The target was the divalent-cation tolerance protein CutA from Hyphomicrobiales.

Target sequence: MIDTDDPIRLIYSTFATIEDAERCGSALVTQKLAACVNILPRMISIYEWNAALSHEEEVVMIVKTRQAVLERALTALQDLHPYDTPALIVLDTVSVNPAYADWLRAQTRAS

Starting minibinder sequence: SRSEEVVRGYLRAHMADPADAERTYEKLRRYARKGRPYGIYQALKYFFRRYVGSVEGHEEKIFELIANLLQAAREEAQ

Folding the sequences together gives this model.
């Protein structure tokens, strides 16, 4: 029931614009490196930058992929990402319903 | 504008391919119009690392270029 040999992984990344996120996400899906990407068009980042506390709007992208594809997905996203030091944070999944996991694996199968 | 010329001139001085310089400028311009200075900062760090040779020691120039990009975007909006 649980497939521990090729677990589902999420990649959390952030972008300055929706256009950048869409470009990168489309490329990952087209290359079958992600089953889908979810783009959240408005997020507030709070961080210290240039000796001040900054509040900036950014865009979140969540990449849905699997372990066997993960390193290729990360490499592609690094190459496509417009930032010098992008956030490319991999999240594990505790569980994924089997029908969805089966779909995800089928979408990331090379053909 | 004068702010625009400062940025374009600097990119062209370090990038041999004019098409690359223009694509870089257009990305920076989109970030400036949307008020995304962190995006500008990240794009400029990449530029300095690749075309100037390092990011270290260039922080003052990077912030100068950011200021010019944001100023050009403000002028464009008026």
């Amino acid at each position: 029931m649980i497939d521990t040999d090729d677990p589902i992984r999420l990649i959390y990344s952030t972008f300055a614009t929706i256009e950048d996120a869409e470009r990168c996400g489309s490329a990952l899906v087209t290359q079958k490196l992600a089953a889908c990407v979810n783009i959240l068009p408005r997020m507030i980042s709070i961080y210290e930058w240039n000796a001040a506390l900054s509040h900036e709007e950014e865009v979140v992208m969540i990449v849905k992929t699997r372990q066997a594809v993960l390193e290729r997905a990360l490499t592609a996203l690094q190459d496509l990402h417009p930032y010098d030091t992008p956030a490319l944070i991999v999240l594990d999944t505790v569980s994924v319903n089997p029908a969805y996991a089966d779909w995800l694996r089928a979408q990331t199968r090379a053909s | 504008s004068r702010s625009e010329e400062v940025v374009r001139g600097y990119l062209r001085a370090h990038m041999a391919d004019p098409a690359d310089a223009e694509r870089t400028y257009e990305k920076l311009r989109r970030y400036a119009r949307k008020g995304r200075p962190y995006g500008i900062y990240q794009a400029l760090k990449y530029f300095f690392r690749r075309y100037v040779g390092s990011v270290e020691g260039h922080e003052e120039k990077i912030f100068e270029l950011i200021a010019n990009l944001l100023q050009a975007a403000r002028e464009e909006a008026q």

All the structures and effects described here were predicted by computation, and none was checked in the laboratory.

The binder mutation K45I was predicted to be harmful. In the starting design, this helix 3 lysine lay against the target's D84, whereas the mutant could not be placed reliably on the target. A branched, uncharged side chain was probably a poor neighbor for an aspartate, and the starting design remained the baseline.

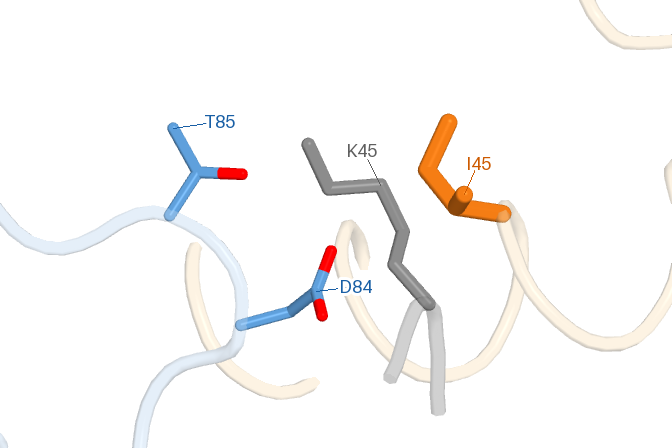
K45I near target D84 and T85, with the old side chain in gray, the new one in orange and target residues in blue. The close-ups each come from a single predicted structure, whose polar contacts are dashed; the text follows the consensus of the predictions, so the two can differ.

R30L/R36A/Q42R gave a predicted loss. Binder R30 had only grazed target D20, but R36 had hydrogen-bonded to the target backbone at A16 and E57, and Q42 had done so at D84 and T85. No dependable bound structure emerged for the mutant. Disrupting those bonds was a plausible cause, although no single mutation could be blamed, and none was kept.

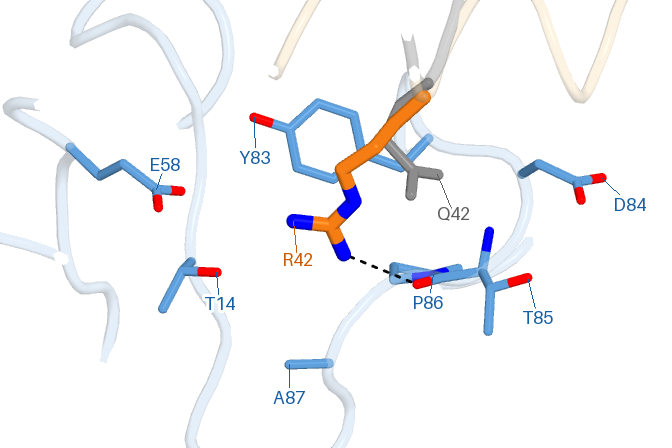
Q42R with target T14, E58 and Y83 through A87.

With Y46K, the modelled interaction got much stronger. The tyrosine on helix 3 had simply rested against target D84. The lysine lay along target Y83 and D84 and hydrogen-bonded to the backbone of Q78, D79 and H81, where a target helix gave way to a loop. Carbonyl oxygens at the end of a helix often lack partners, so they probably offered a good site for an ammonium group.

Elsewhere, binder Q42 gained a backbone-to-backbone hydrogen bond with target D84, while binder Y38 lost its backbone bond to target E56 and binder I66 lost contact with target W49. This mutant became the baseline.

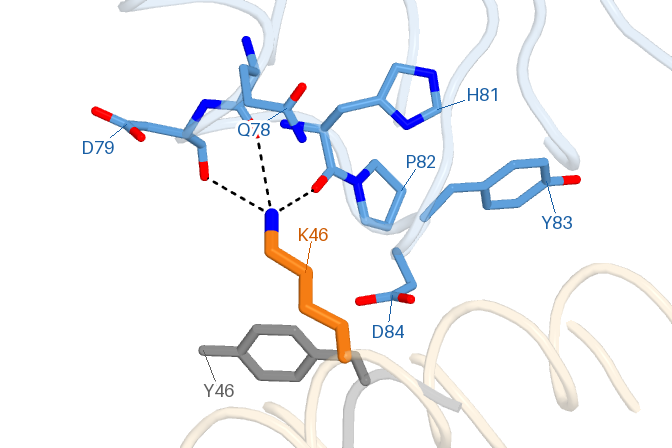
Y46K with target Q78, D79 and H81 through D84.

Q42Y was predicted to diminish binding sharply. The binder's glutamine had touched target Y83 while hydrogen-bonding to the backbone of D84 and T85, and with tyrosine there was no trustworthy placement of the binder. A bulky ring presumably could not reproduce the fit of a slender amide against this loop, so the glutamine stayed.

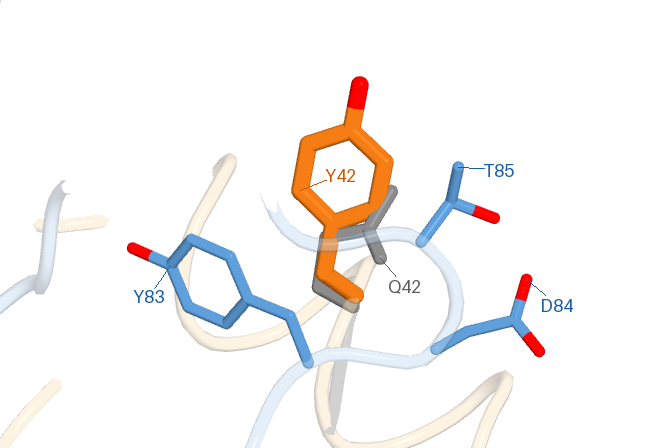
Q42Y beside target Y83, D84 and T85.

The triple mutant A43L/K45M/F63M weakened the modelled interaction. Binder L43 made fuller contact with target P82 than alanine had, and M45 stayed against target D84. On helix 4, M63 kept the phenylalanine's contact with target N50 but not with W49. Binder K46 also lost its bonds to the target backbone at Q78 and D79, and Q42 lost its backbone-to-backbone bond. The added nonpolar contact apparently did not repay these losses, and the set was dropped.

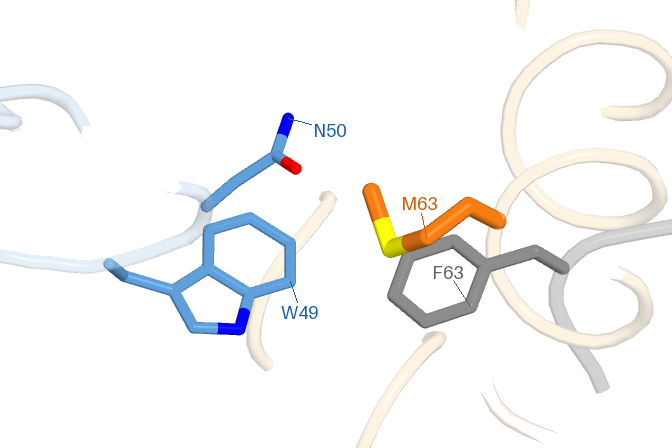
F63M beside target W49 and N50.

G39L brought a large predicted loss. The helix 3 glycine had only skimmed target A16 and Y83, and leucine pressed against both. Binder R36 gained salt bridges to target E56 and E58, but on helix 2, Y31 stopped resting against target T17 and D20, and K34 lost T17. The leucine may have been too large for the gap, wedging helix 2 away. The baseline kept glycine.

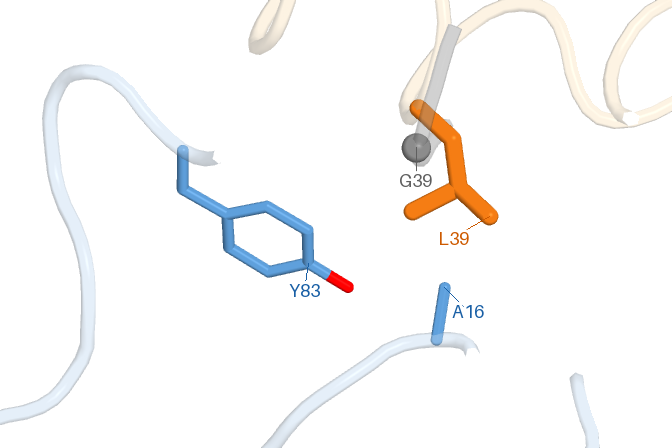
G39L with target A16 and Y83.

A16P, at the binder's own position 16, was predicted to be harmless. Neither alanine nor proline made a lasting target contact from this loop, which fitted the lack of any clear change. The mutation was not carried forward.

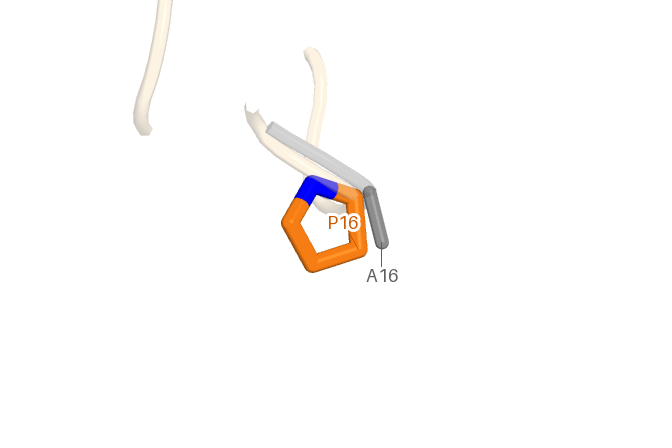
A16P in the binder, with no target residue near enough to be drawn.

K27R was predicted to boost binding. The helix 2 lysine had leaned on target P82, and arginine preserved that contact while adding a salt bridge to target D20. Binder R50 also gained a salt bridge with target D79. The new arginine sat close to the target's positively charged R23, but the favorable pairings seemed to outweigh any repulsion. K27R joined Y46K in the baseline.

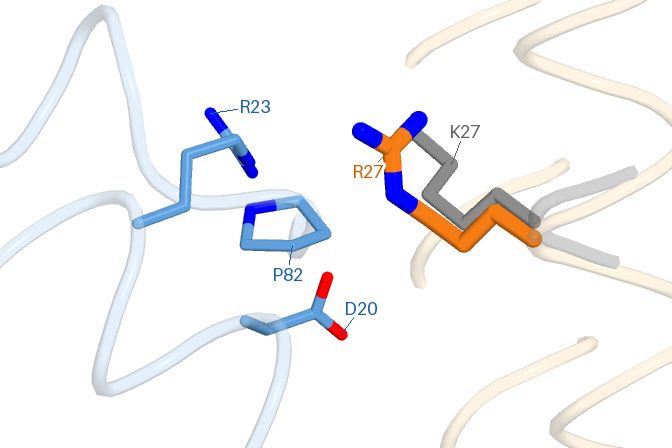
K27R among target D20, R23 and P82.

After K46V, the modelled interaction was far weaker. Valine still touched target D84, but the lysine's contact with Y83 and its bonds to the target backbone at Q78, D79 and H81 were gone. The salt bridge from binder R50 to target D79 and the backbone-to-backbone bond of binder Q42 also vanished, although binder K45 gained a salt bridge to target D84. Together with the earlier tyrosine, this suggested that position 46 needed a long, positively charged hydrogen-bond donor. Lysine was retained.

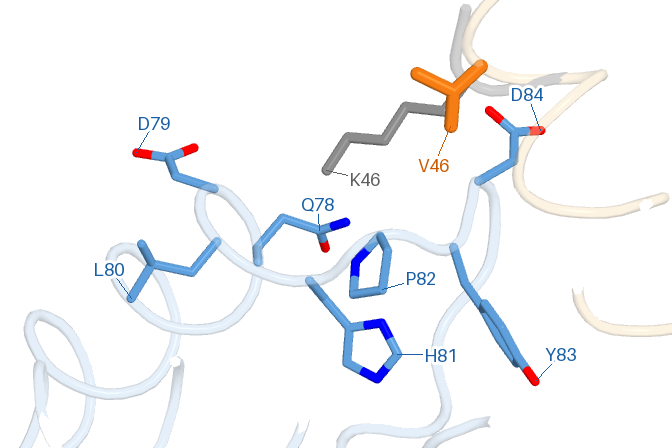
K46V alongside target residues Q78 through D84.

R36P produced neither a predicted gain nor a loss. This loop arginine had contacted target A16 and E57 and hydrogen-bonded to their backbone. Proline gave up those bonds and nestled against target A16, E56 and E58, while binder K34 lost touch with target T17. The ring's close fit may have offset the missing bonds, and arginine was evidently replaceable here, though it stayed in the baseline.

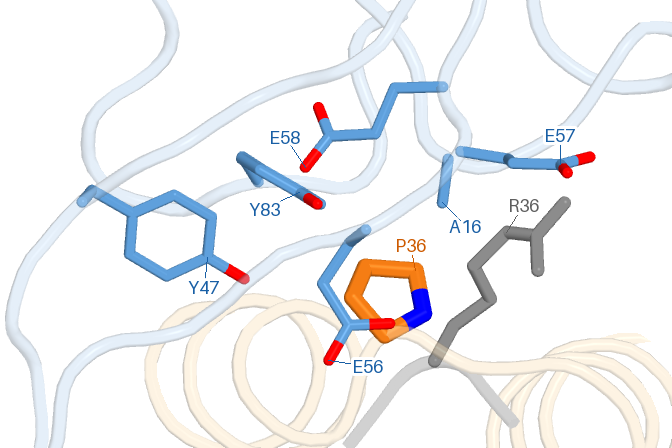
R36P with target A16, Y47, E56, E57, E58 and Y83.

The charge reversal R49E was predicted to be harmful. Arginine on helix 3 had formed a salt bridge with target D84, which glutamate hardly reached. Binder K45 took up a salt bridge to that aspartate, but this did not rescue the mutant. Placing an acid near another acid was the likely problem, and R49 was kept.

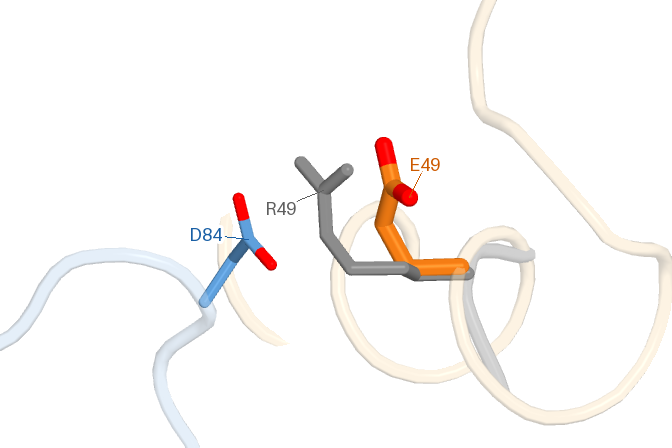
R49E near target D84.

R30K left the modelled interaction about as strong as before. In the baseline, this helix 2 arginine formed a salt bridge with target E19, whereas lysine settled against target T17. Exposed salt bridges often contribute little because water competes for both partners, which may have been true here. The baseline did not change.

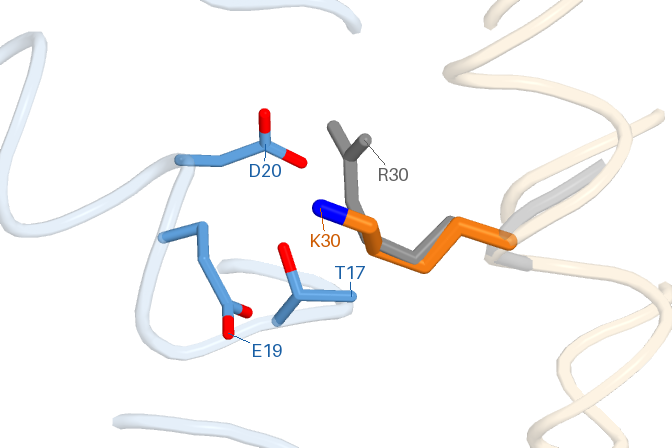
R30K with target T17, E19 and D20.

K45Y resulted in a predicted loss and was set aside. Like lysine, tyrosine lay against target D84. Binder K34 traded its contact with target T17 for a salt bridge to E19, and binder F63 came away from target W49 and N50. As with isoleucine, and with methionine in the triple mutant, position 45 had lost its positive charge, suggesting that merely touching D84 was not enough.

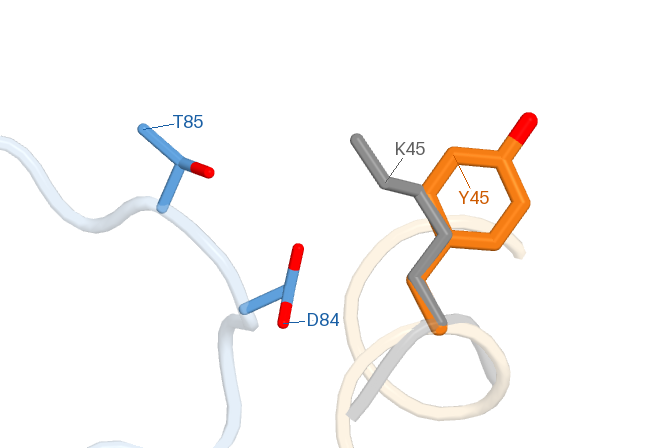
K45Y next to target D84 and T85.

R36W/G39M/Q42Y was predicted to be very harmful. Large side chains replaced the binder's backbone-bonding R36 and Q42 and the glycine facing target A16 and Y83, and the resulting complex was too uncertain for its contacts to be read. Q42Y alone had already caused a large predicted loss, as had leucine at position 39, so crowding was a reasonable explanation. The separate contributions were unknown, and none of the mutations was adopted.

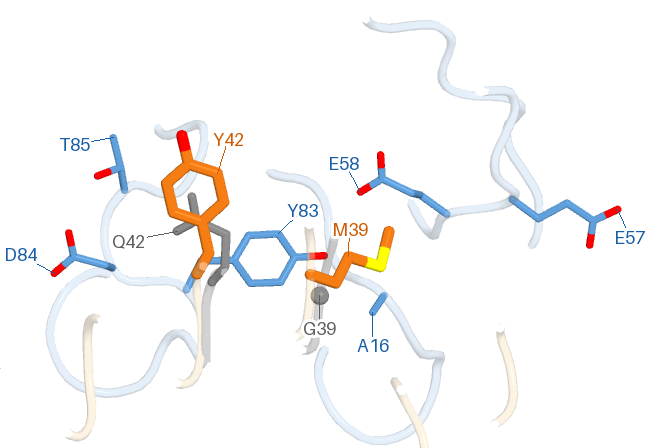
Q42Y and G39M with target A16, E57, E58, Y83, D84 and T85.

G39A/E59Q/I66L yielded a predicted gain. Binder A39 sat against target Y83, which glycine had only brushed, so a methyl group may have fitted where leucine could not. On helix 4, position 59 made no lasting target contact before or after, and L66 just reached target W49, where isoleucine had no longer held a contact.

Binder R36 and K45 gained salt bridges to target E56 and D84, respectively, while R36 eased away from target A16 and E57 and binder F63 left target N50. The credit could not be assigned to one mutation, and all three entered the baseline.

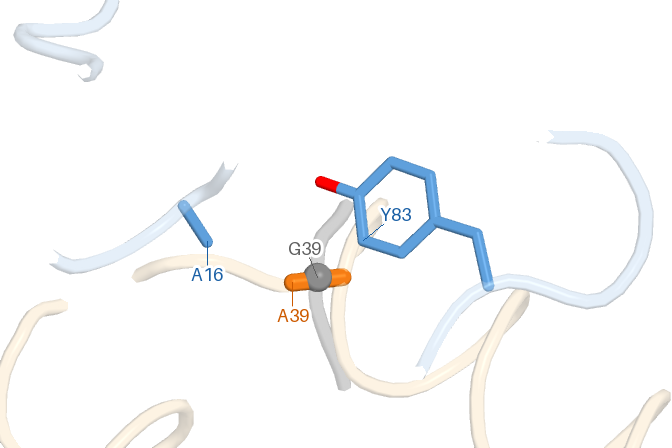
G39A facing target A16 and Y83.

Q42R, now on its own, made the modelled interaction weaker. Arginine preserved the contact with target Y83 and the backbone-to-backbone bond with D84, but lacked the glutamine side chain's bonds to the target backbone at D84 and T85. Binder Y38 also lost target Y83, and binder K45 lost its salt bridge. As with tyrosine, the result pointed to a specific fit for the amide, and Q42 remained.

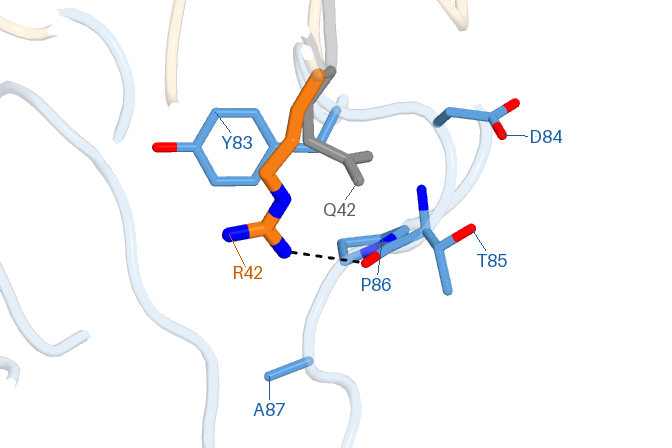
Q42R along target residues Y83 through A87.

R27D/K46R/R49T was predicted to diminish binding. Binder D27 made no stable target contact, giving up the arginine's salt bridge to D20 and its contact with P82. Binder R46 spread across target H81 through D84 and bonded to the backbone of D79 and H81, but no longer Q78. Binder T49 offered target D84 a hydrogen bond in place of a salt bridge. Poorer charge pairing probably contributed, though the effects could not be separated, and the baseline stood.

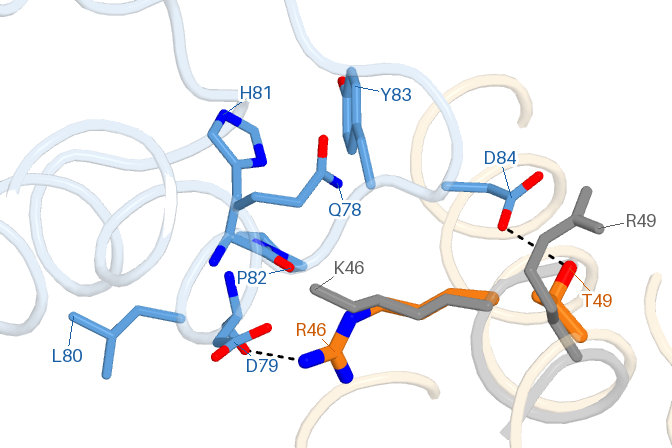
K46R and R49T with target residues Q78 through D84.

The best design overall carried K27R/G39A/Y46K/E59Q/I66L, with a confidently modelled interface and a large predicted gain over the start.

Final sequence: SRSEEVVRGYLRAHMADPADAERTYERLRRYARKGRPYAIYQALKKFFRRYVGSVEGHQEKIFELLANLLQAAREEAQ

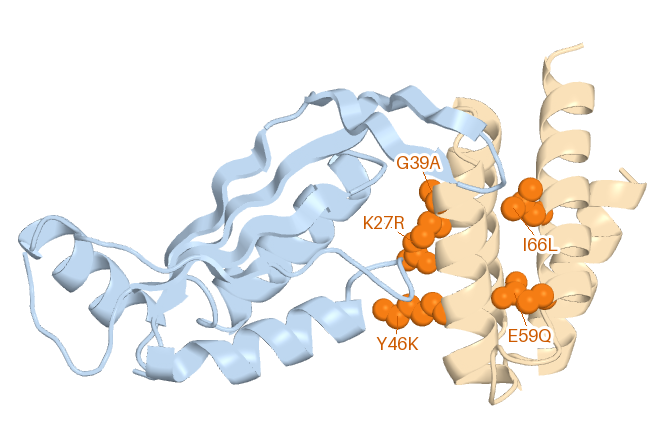
The whole final complex, with the target in pale blue, the binder in pale orange and side chains that differ from the start as orange spheres.

The predictions favored a binder whose helix 3 satisfied the target's backbone between Q78 and T85. Lysine at binder position 46 gave the clearest gain, bonding to the end of a target helix, and glutamine at position 42 suited the following loop. Around them, the models preferred positive side chains facing target acids: R27 toward D20, and K45 and R49 toward D84. Binder R50 paired similarly with target D79, though it was never varied.

Nonpolar contacts completed the site. Binder P37, Y38, Y41 and F63 gathered around target W49, and binder Y31 covered target A16 and T17, although none of these was mutated alone. Binder position 39, facing target Y83, appeared to need a small residue such as alanine or glycine, while positions 16, 30 and 36 each tolerated a substitution. The predictions argued against bulk at binder position 39, tyrosine or arginine at 42, uncharged side chains at 45 or 46, and acidic residues facing the target's D84 or, less certainly, D20.